Biochemist: The target is the putative Se/S carrier protein-like domain-containing protein from Eubacteriales, with this sequence: MREKKLRIVVVFNTTTDAMAAEVCLKKHKVEGRLIPLPSEISAGCGMSWSSPPDLSEEIEEILKTEGIRYENIYTVYM
The starting binder, a 78-residue minibinder, is: HHHHHEEEEEEEELEELNERIMIIYRNLLKELIQILRQNPGSPETRAEVRKEFRYFLEWLQLQIEEFEEAAEEEEEQQ

The predicted pose of the binder on its target:
């Protein structure tokens, strides 16, 4: 059985928002990548950004400064 | 003249990249089809579709640049 880790997951309204966020966050050298939206969060389909949990404030500030919209940020064990 | 060991590692990396691209592309197509069904032929719809494709191309370029950057780091360590 794999040990679960605490992670943040940023959920977006559209695929375009998700792609823009990944471009922006990687330019800022933020650790993470797009993953399929975890089923624990929503039954919907799409992509979300996942990072270690200590980065949430940095991510929020970068996305706000760059004008990239997101729906919500969750903390999940996965 | 292909070397078995190097080919397998490169193939795995390329397959992982391809899988991420295909997931993003498939989700983008679903979103574009929904947009076109709701407002076919409107100038706003055409502009939105064009903007989403531009984001996808930028995102794709980022994936390629990251792949090239990893190869450059390996060369510098030699």
């Amino acid at each position: 059985m794999r040990e679960k880790k605490l992670r943040i997951v940023v959920v977006f309204n559209t695929t375009t928002d998700a792609m823009a966020a990944e471009v922006c966050l990687k330019k800022h050298k933020v650790e993470g990548r797009l993953i399929p939206l975890p089923s624990e969060i929503s039954a919907g389909c799409g992509m979300s950004w996942s990072s270690p949990p200590d980065l949430s404030e940095e991510i929020e500030e970068i996305l706000k400064t760059e004008g990239i919209r997101y729906e919500n940020i969750y903390t999940v064990y996965m | 003249h292909h070397h078995h060991h190097e080919e397998e590692e490169e193939e795995e990396e390329l397959e992982e990249l391809n899988e991420r691209i295909m997931i993003i592309y498939r989700n983008l197509l679903k979103e574009l089809i929904q947009i076109l069904r709701q407002n076919p032929g409107s100038p706003e719809t055409r502009a939105e579709v064009r903007k989403e494709f531009r984001y996808f191309l930028e995102w794709l370029q980022l994936q390629i640049e990251e792949f090239e950057e990893a190869a450059e780091e390996e060369e510098e360590q030699q």
Every structure and every effect on binding discussed here is computed, inferred from how a structure prediction model scored the interface, and none of it is measured.

Start with arginine 20 to glutamine, in the binder's first helix. Does this mutant lose or gain affinity relative to the reference, which for now is the starting design?

Structural biologist: It is predicted to lose affinity, by a clear margin. The contacts don't tell us why, because neither the starting design nor the mutant settles into a pose reliable enough to read. All we can say is that a positive charge has been exchanged for a neutral amide. The reference stays as it was.

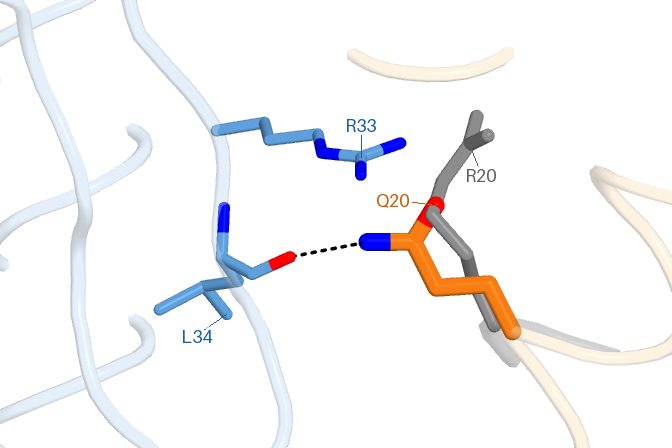
Arginine 20 to glutamine on the binder, with the old side chain in gray, the new one in orange, and target residues Arg33 and Leu34 in blue. Each close-up shows one of several predicted models, with close polar atoms joined by dashes; only those that persist from model to model count as bonds in the text.

Biochemist: Next is glutamic acid 69 to glutamine, in the second helix. Does that mutant retain, exceed or fall short of the reference's binding?

Structural biologist: It retains it, according to the prediction. This substitution removes a negative charge at nearly constant size, but again there is no trustworthy pose before or after, so the contacts can't say what residue 69 does. The starting design remains the reference.

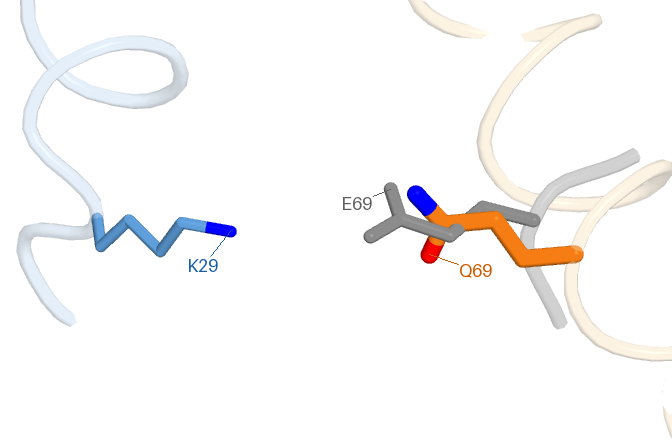
Glutamic acid 69 to glutamine on the binder, with target residue Lys29.

Biochemist: Staying in the second helix, take glutamic acid 58 to isoleucine. What is the consequence for binding?

Structural biologist: Enhanced binding is predicted, a plain improvement. The glutamate had no readable contact, since the starting design had no dependable pose. In the mutant, Ile58 lies against the target's Val23. A greasy side chain probably suits valine better than a charged one does. This mutant becomes the reference.

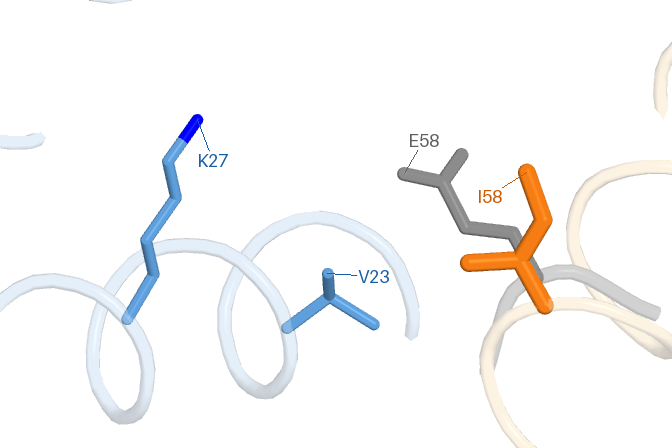
Glutamic acid 58 to isoleucine on the binder, with target residues Val23 and Lys27.

Biochemist: On that new reference, consider asparagine 27 to glutamine, in the first helix. Does it make the binder less effective?

Structural biologist: No, the mutant is predicted to be about equally effective. Asn27 rests against the target's Thr15. Gln27 makes only light contact with Thr15 and Cys45, and the binder's Ile24 loses its own contact with Thr15. Both residues are polar amides, so the extra length seems to buy nothing here. The glutamine is not carried forward.

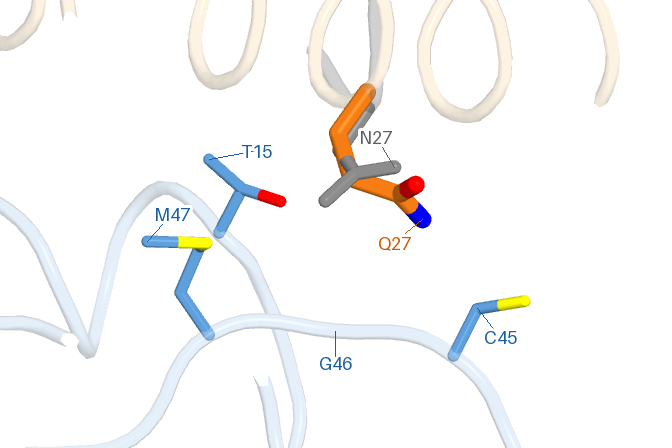
Asparagine 27 to glutamine on the binder, with target residues Thr15, Cys45, Gly46 and Met47.

Biochemist: Tell me what tyrosine 55 to isoleucine, in the second helix, does to affinity.

Structural biologist: It is predicted to raise it, by a large margin. Tyr55 sits against the target's Thr16 and Ala20. Ile55 keeps both neighbors and adds Met19. The likely reason is that a compact aliphatic side chain fits this largely nonpolar patch better than a bulky ring with a polar hydroxyl. The reference now carries Ile55 as well as Ile58.

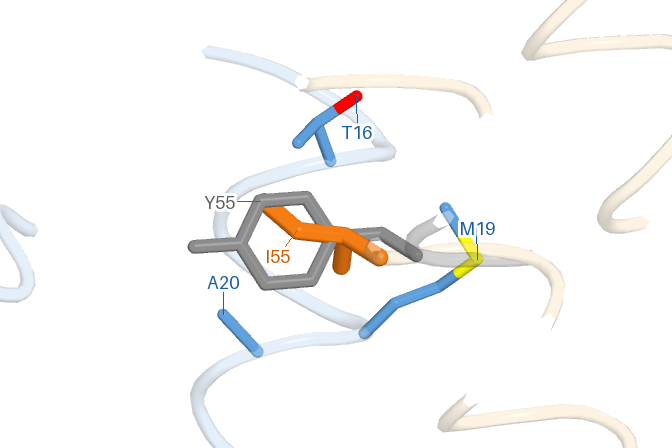
Tyrosine 55 to isoleucine on the binder, with target residues Thr16, Met19 and Ala20.

Biochemist: Now a triple mutant: isoleucine 23 to alanine in the first helix, with isoleucine 58 to aspartic acid and glutamine 63 to asparagine in the second. What happens to binding if we go with it?

Structural biologist: Binding is predicted to get much weaker. Ala23 still touches the target's Met47, as Ile23 did. Asp58, however, has only a faint contact with Val23, where Ile58 was well packed. Asn63 lightly touches Glu22 and Lys26, where Gln63 lightly touched Glu22 alone, and the binder's Leu62 comes away from Glu22. Putting a charge against valine is a plausible cause, but the three substitutions can't be separated. The reference is unchanged.

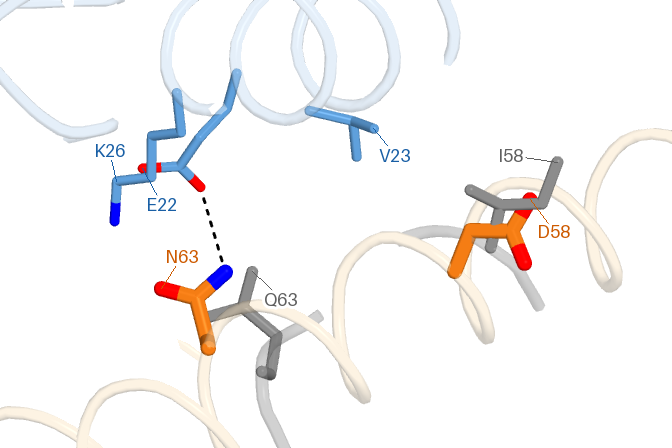
Glutamine 63 to asparagine and isoleucine 58 to aspartic acid on the binder, with target residues Glu22, Val23 and Lys26.

Biochemist: Another triple, all in the first helix: asparagine 27 to leucine, leucine 32 to alanine and isoleucine 35 to valine. Does it gain or lose affinity?

Structural biologist: A plain gain is predicted. Asn27 touched only Thr15, whereas Leu27 reaches Thr15, Gly46 and Met47. Residues 32 and 35 have no lasting contact with the target in either version. Leu27 is therefore the visible change at the interface, and its nonpolar side chain should suit Met47, but no mutant here tests it without the other two. All three substitutions enter the reference.

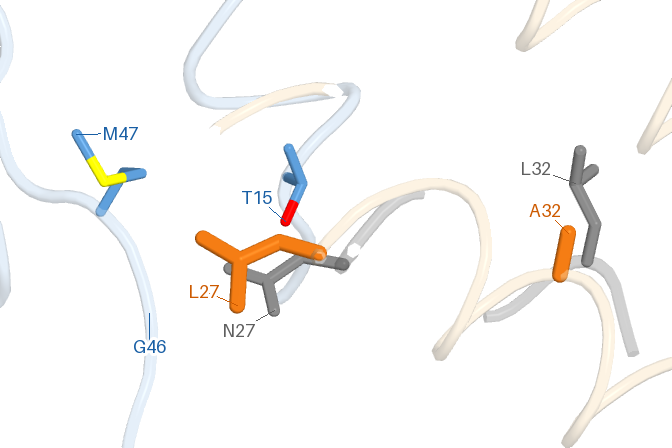
Asparagine 27 to leucine and leucine 32 to alanine on the binder, with target residues Thr15, Gly46 and Met47.

Biochemist: Glutamic acid 31 to aspartic acid, also in the first helix, keeps the charge and shortens the side chain. Does the mutant retain, exceed or fall short of the reference?

Structural biologist: It falls far short in the prediction. Glu31 hydrogen-bonds to Thr15 of the target, including its backbone, and packs against it too. Asp31 keeps only a glancing contact. Since the charge is the same, the shorter reach is the likely problem. Glu31 stays in the reference.

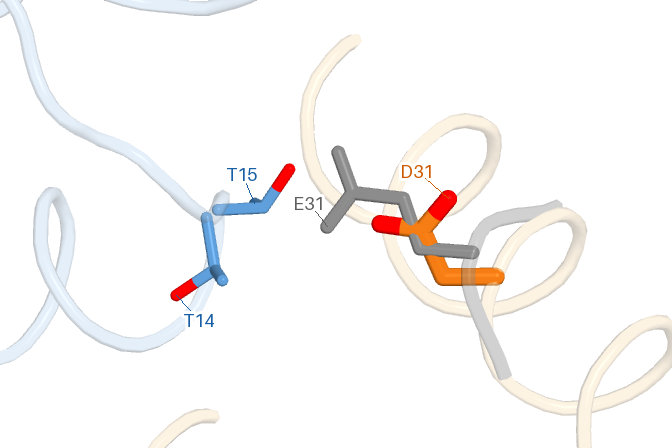
Glutamic acid 31 to aspartic acid on the binder, with target residues Thr14 and Thr15.

Biochemist: Summarize the consequence of combining isoleucine 24 to serine and leucine 27 to histidine, both in the first helix, with glutamine 63 to asparagine in the second.

Structural biologist: Strongly reduced binding is predicted, and the mutant has no pose we can rely on. In the reference, Ile24 packs against the target's Met19 and Met47, Leu27 covers Thr15, Gly46 and Met47, and Gln63 lightly touches Glu22. Two of the three substitutions put polar groups where nonpolar ones met methionine, which may explain the loss, though the individual shares are unknown. The reference stands.

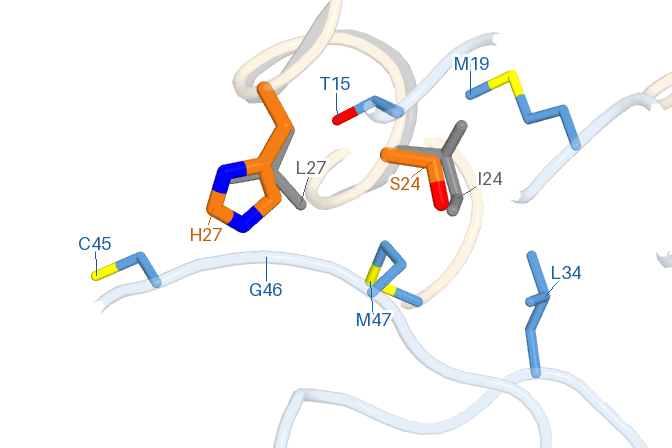
Leucine 27 to histidine and isoleucine 24 to serine on the binder, with target residues Thr15, Met19, Leu34, Cys45, Gly46 and Met47.

Biochemist: Back to position 31, this time glutamic acid to asparagine. Does that render the binder less effective?

Structural biologist: Yes, the mutant is predicted to be clearly less effective, though the drop is not as severe as with aspartic acid. Asn31 has no lasting contact with the target, so the hydrogen bonds to Thr15 are gone. Leu27 also loses Thr15, while the neighboring Leu28 picks it up. Asparagine is both shorter than glutamate and uncharged, and either difference could matter. The reference keeps Glu31.

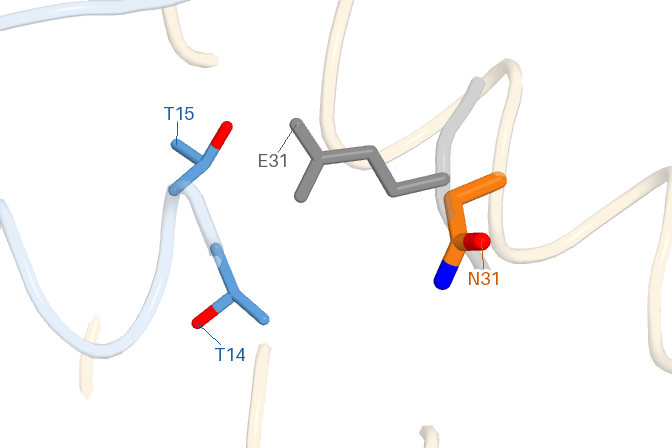
Glutamic acid 31 to asparagine on the binder, with target residues Thr14 and Thr15.

Biochemist: What does the double mutant, isoleucine 23 to valine with glutamic acid 31 to leucine, do to affinity?

Structural biologist: It is predicted to lower it greatly, again with no dependable pose. In the reference, Ile23 only grazes Met47, while Glu31 holds Thr15 through hydrogen bonds and packing. A leucine side chain can't form hydrogen bonds, so position 31 is the likelier source of the loss, but the pair was never split. Neither substitution is kept.

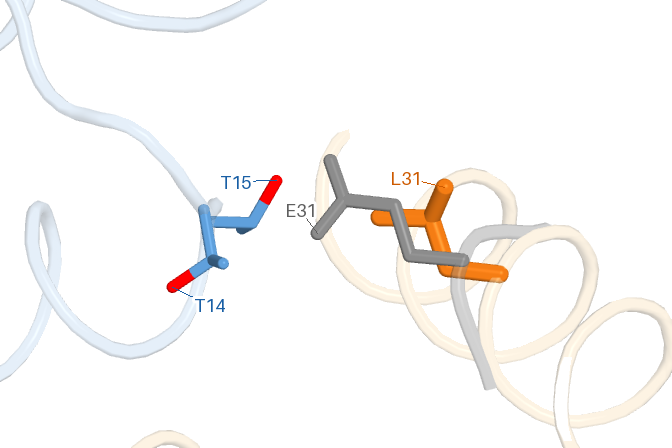
Glutamic acid 31 to leucine on the binder, with the mutant laid onto the earlier design's pose, and target residues Thr14 and Thr15.

Biochemist: What happens to binding with leucine 27 to isoleucine? The two side chains have the same atoms, branched differently.

Structural biologist: It is predicted to get much weaker. Ile27 still packs against Thr15 and Met47 but loses Gly46. The binder's Glu31 also loses its packing on Thr15 and its hydrogen bond to that residue's backbone. With size and polarity matched, side-chain shape is the probable reason. Leu27 remains in the reference.

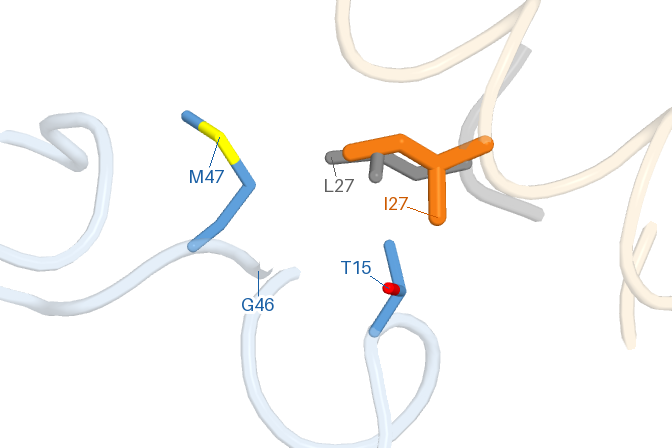
Leucine 27 to isoleucine on the binder, with target residues Thr15, Gly46 and Met47.

Biochemist: Next, isoleucine 23 to alanine in the first helix, together with glutamic acid 52 to proline and leucine 62 to lysine in the second. Does this mutant gain or lose affinity?

Structural biologist: A large loss is predicted. Ala23 no longer has a lasting contact with Met47. Pro52 only brushes Thr16 and Met19, where Glu52 packed on Thr16. Lys62 keeps Val23 but gives up Glu22 and Lys26. Elsewhere, Ile58 loses Val23, Glu31 loses its packing on Thr15, Leu28 gains Thr15, and Arg20 ends up near the like-charged Lys26. Proline tends to disrupt helices, which may contribute, but the blame can't be divided. The reference is unchanged.

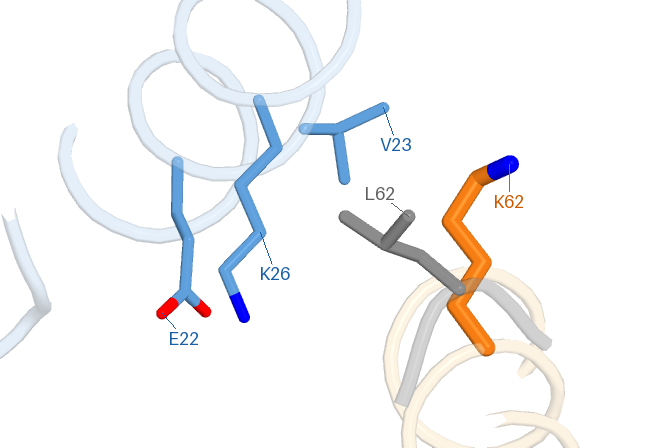
Leucine 62 to lysine on the binder, with target residues Glu22, Val23 and Lys26.

Biochemist: Now a first-helix pair: glutamic acid 19 to aspartic acid and isoleucine 23 to arginine. Does it retain, exceed or fall short of the reference?

Structural biologist: It exceeds it in the prediction, by a plain margin. Ile23 only grazed Met47, whereas Arg23 packs against both Pro36 and Met47. Residue 19 has no lasting target contact before or after. The longer arginine side chain probably covers more of the surface, though the two substitutions were tried only together. Both join the reference.

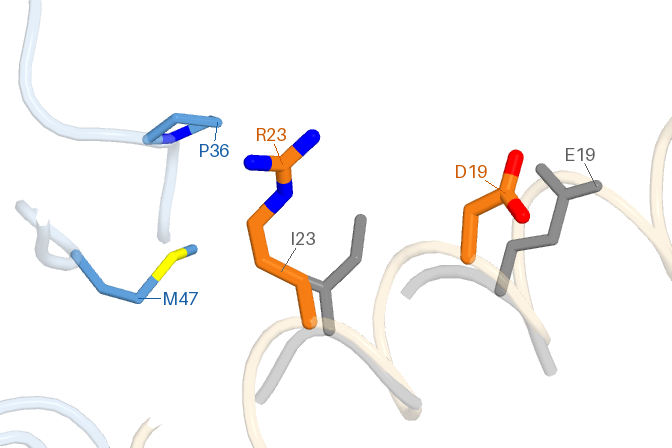
Isoleucine 23 to arginine and glutamic acid 19 to aspartic acid on the binder, with target residues Pro36 and Met47.

Biochemist: Position 27 once more, leucine to phenylalanine. What is the consequence for binding?

Structural biologist: Strongly reduced binding is predicted, and the mutant yields no pose worth reading. Leu27 in the reference packs on Thr15, Gly46 and Met47. Phenylalanine is also nonpolar, so greasiness alone evidently isn't enough, and the bulk of the ring is the likely obstacle. Leucine stays.

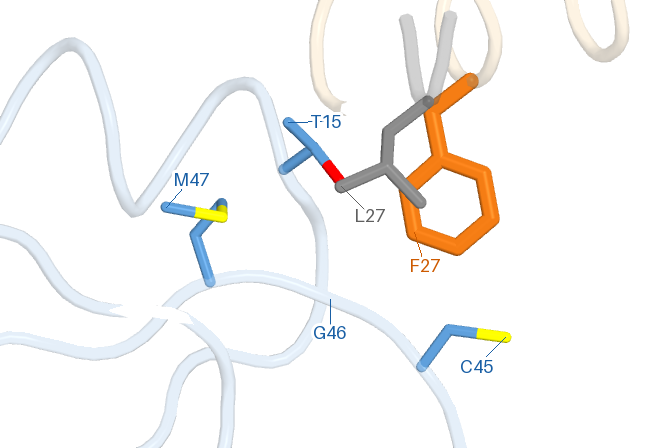
Leucine 27 to phenylalanine on the binder, with target residues Thr15, Cys45, Gly46 and Met47.

Biochemist: Does isoleucine 24 to valine, one turn earlier in the same helix, make the binder less effective?

Structural biologist: No, it is predicted to be about equally effective. Ile24 packs on Thr15, Met19 and Met47. The slightly smaller Val24 gives up Thr15 but keeps both methionines, and the binder's Trp59 gains contact with Leu34. Keeping a nonpolar side chain on the methionines probably matters most. The reference retains isoleucine.

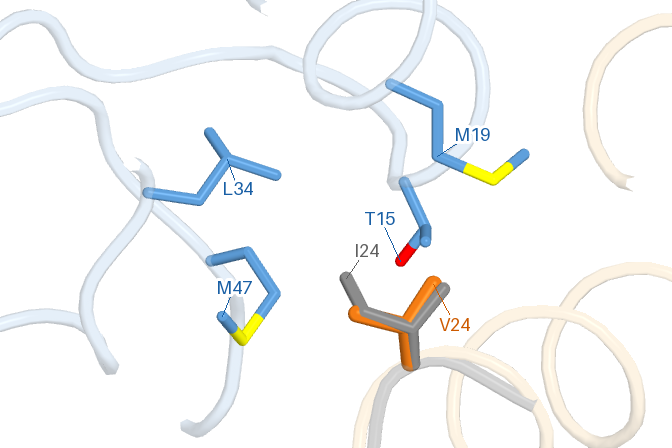
Isoleucine 24 to valine on the binder, with target residues Thr15, Met19, Leu34 and Met47.

Biochemist: And glutamic acid 65 to lysine, in the second helix: what does it do to affinity?

Structural biologist: It is predicted to leave it essentially unchanged. Neither side chain has a lasting contact with the target, which fits the indifference to reversing the charge. Glu65 stays in the reference.

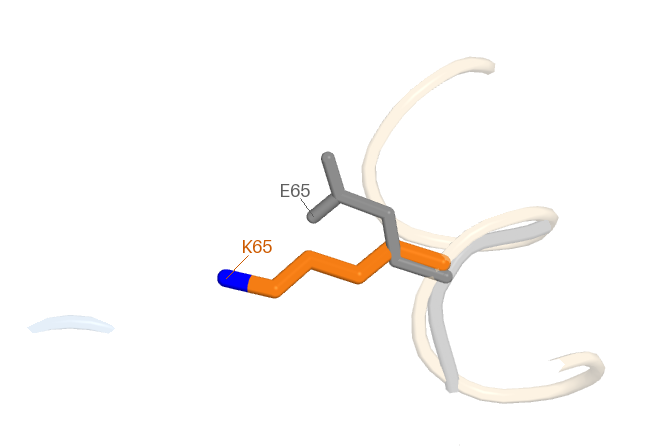
Glutamic acid 65 to lysine on the binder, with no target residue close enough to be drawn.

Biochemist: So which design ends up best, and how does it compare with the start?

Structural biologist: The best is the reference from the arginine 23 mutant. It carries aspartic acid 19, arginine 23, leucine 27, alanine 32, valine 35, isoleucine 55 and isoleucine 58. It is predicted to bind far better than the starting design, and its modeled interface is a confident one. Its sequence is: HHHHHEEEEEEEELEELNDRIMRIYRLLLKEAIQVLRQNPGSPETRAEVRKEFRIFLIWLQLQIEEFEEAAEEEEEQQ

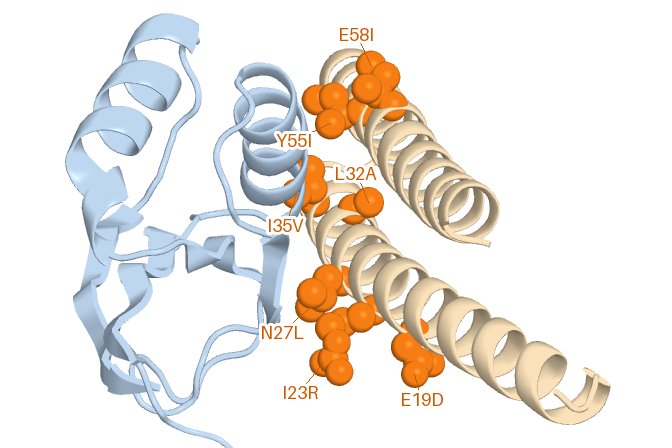
The whole final complex, with the target in pale blue, the binder in pale orange, and the side chains that differ from the start as orange spheres.

Biochemist: What, then, does this target want from a binder?

Structural biologist: The predictions favor two helices that present nonpolar side chains to the target's Met19, Val23 and Met47, with a few polar contacts around them. In the first helix, position 27 wants leucine specifically: isoleucine and phenylalanine each cost a great deal on their own. Position 24 accepts isoleucine or valine, and serine appears only in a failing combination. Position 31 wants glutamate, because aspartate and asparagine both weaken the predicted grip on Thr15. Arginine at 23 looks favorable against Pro36 and Met47, but was tested only alongside the change at 19.

In the second helix, isoleucine does well at 55, against Thr16, Met19 and Ala20, and at 58, against Val23. Leu62 packs on Glu22, Val23 and Lys26, and lysine there appears only in a losing triple. Trp59 packs on Met19 and Val23 and hydrogen-bonds to Glu22, while Glu66 forms a salt bridge with Lys26. Neither of those two was varied, so their importance is an expectation.

Biochemist: And what should be avoided?

Structural biologist: The predictions advise against a shortened or neutral side chain at 31, and against a reshaped or bulkier one at 27. More tentatively, because the evidence comes from combined substitutions, they also disfavor polar or charged groups at 24, 27 and 58, and proline at 52. Arg20 is an open question. It sits near the like-charged Arg33 in the final model, yet replacing it with glutamine in the starting design was predicted to hurt. Position 65, which has no lasting contact, looks free to vary.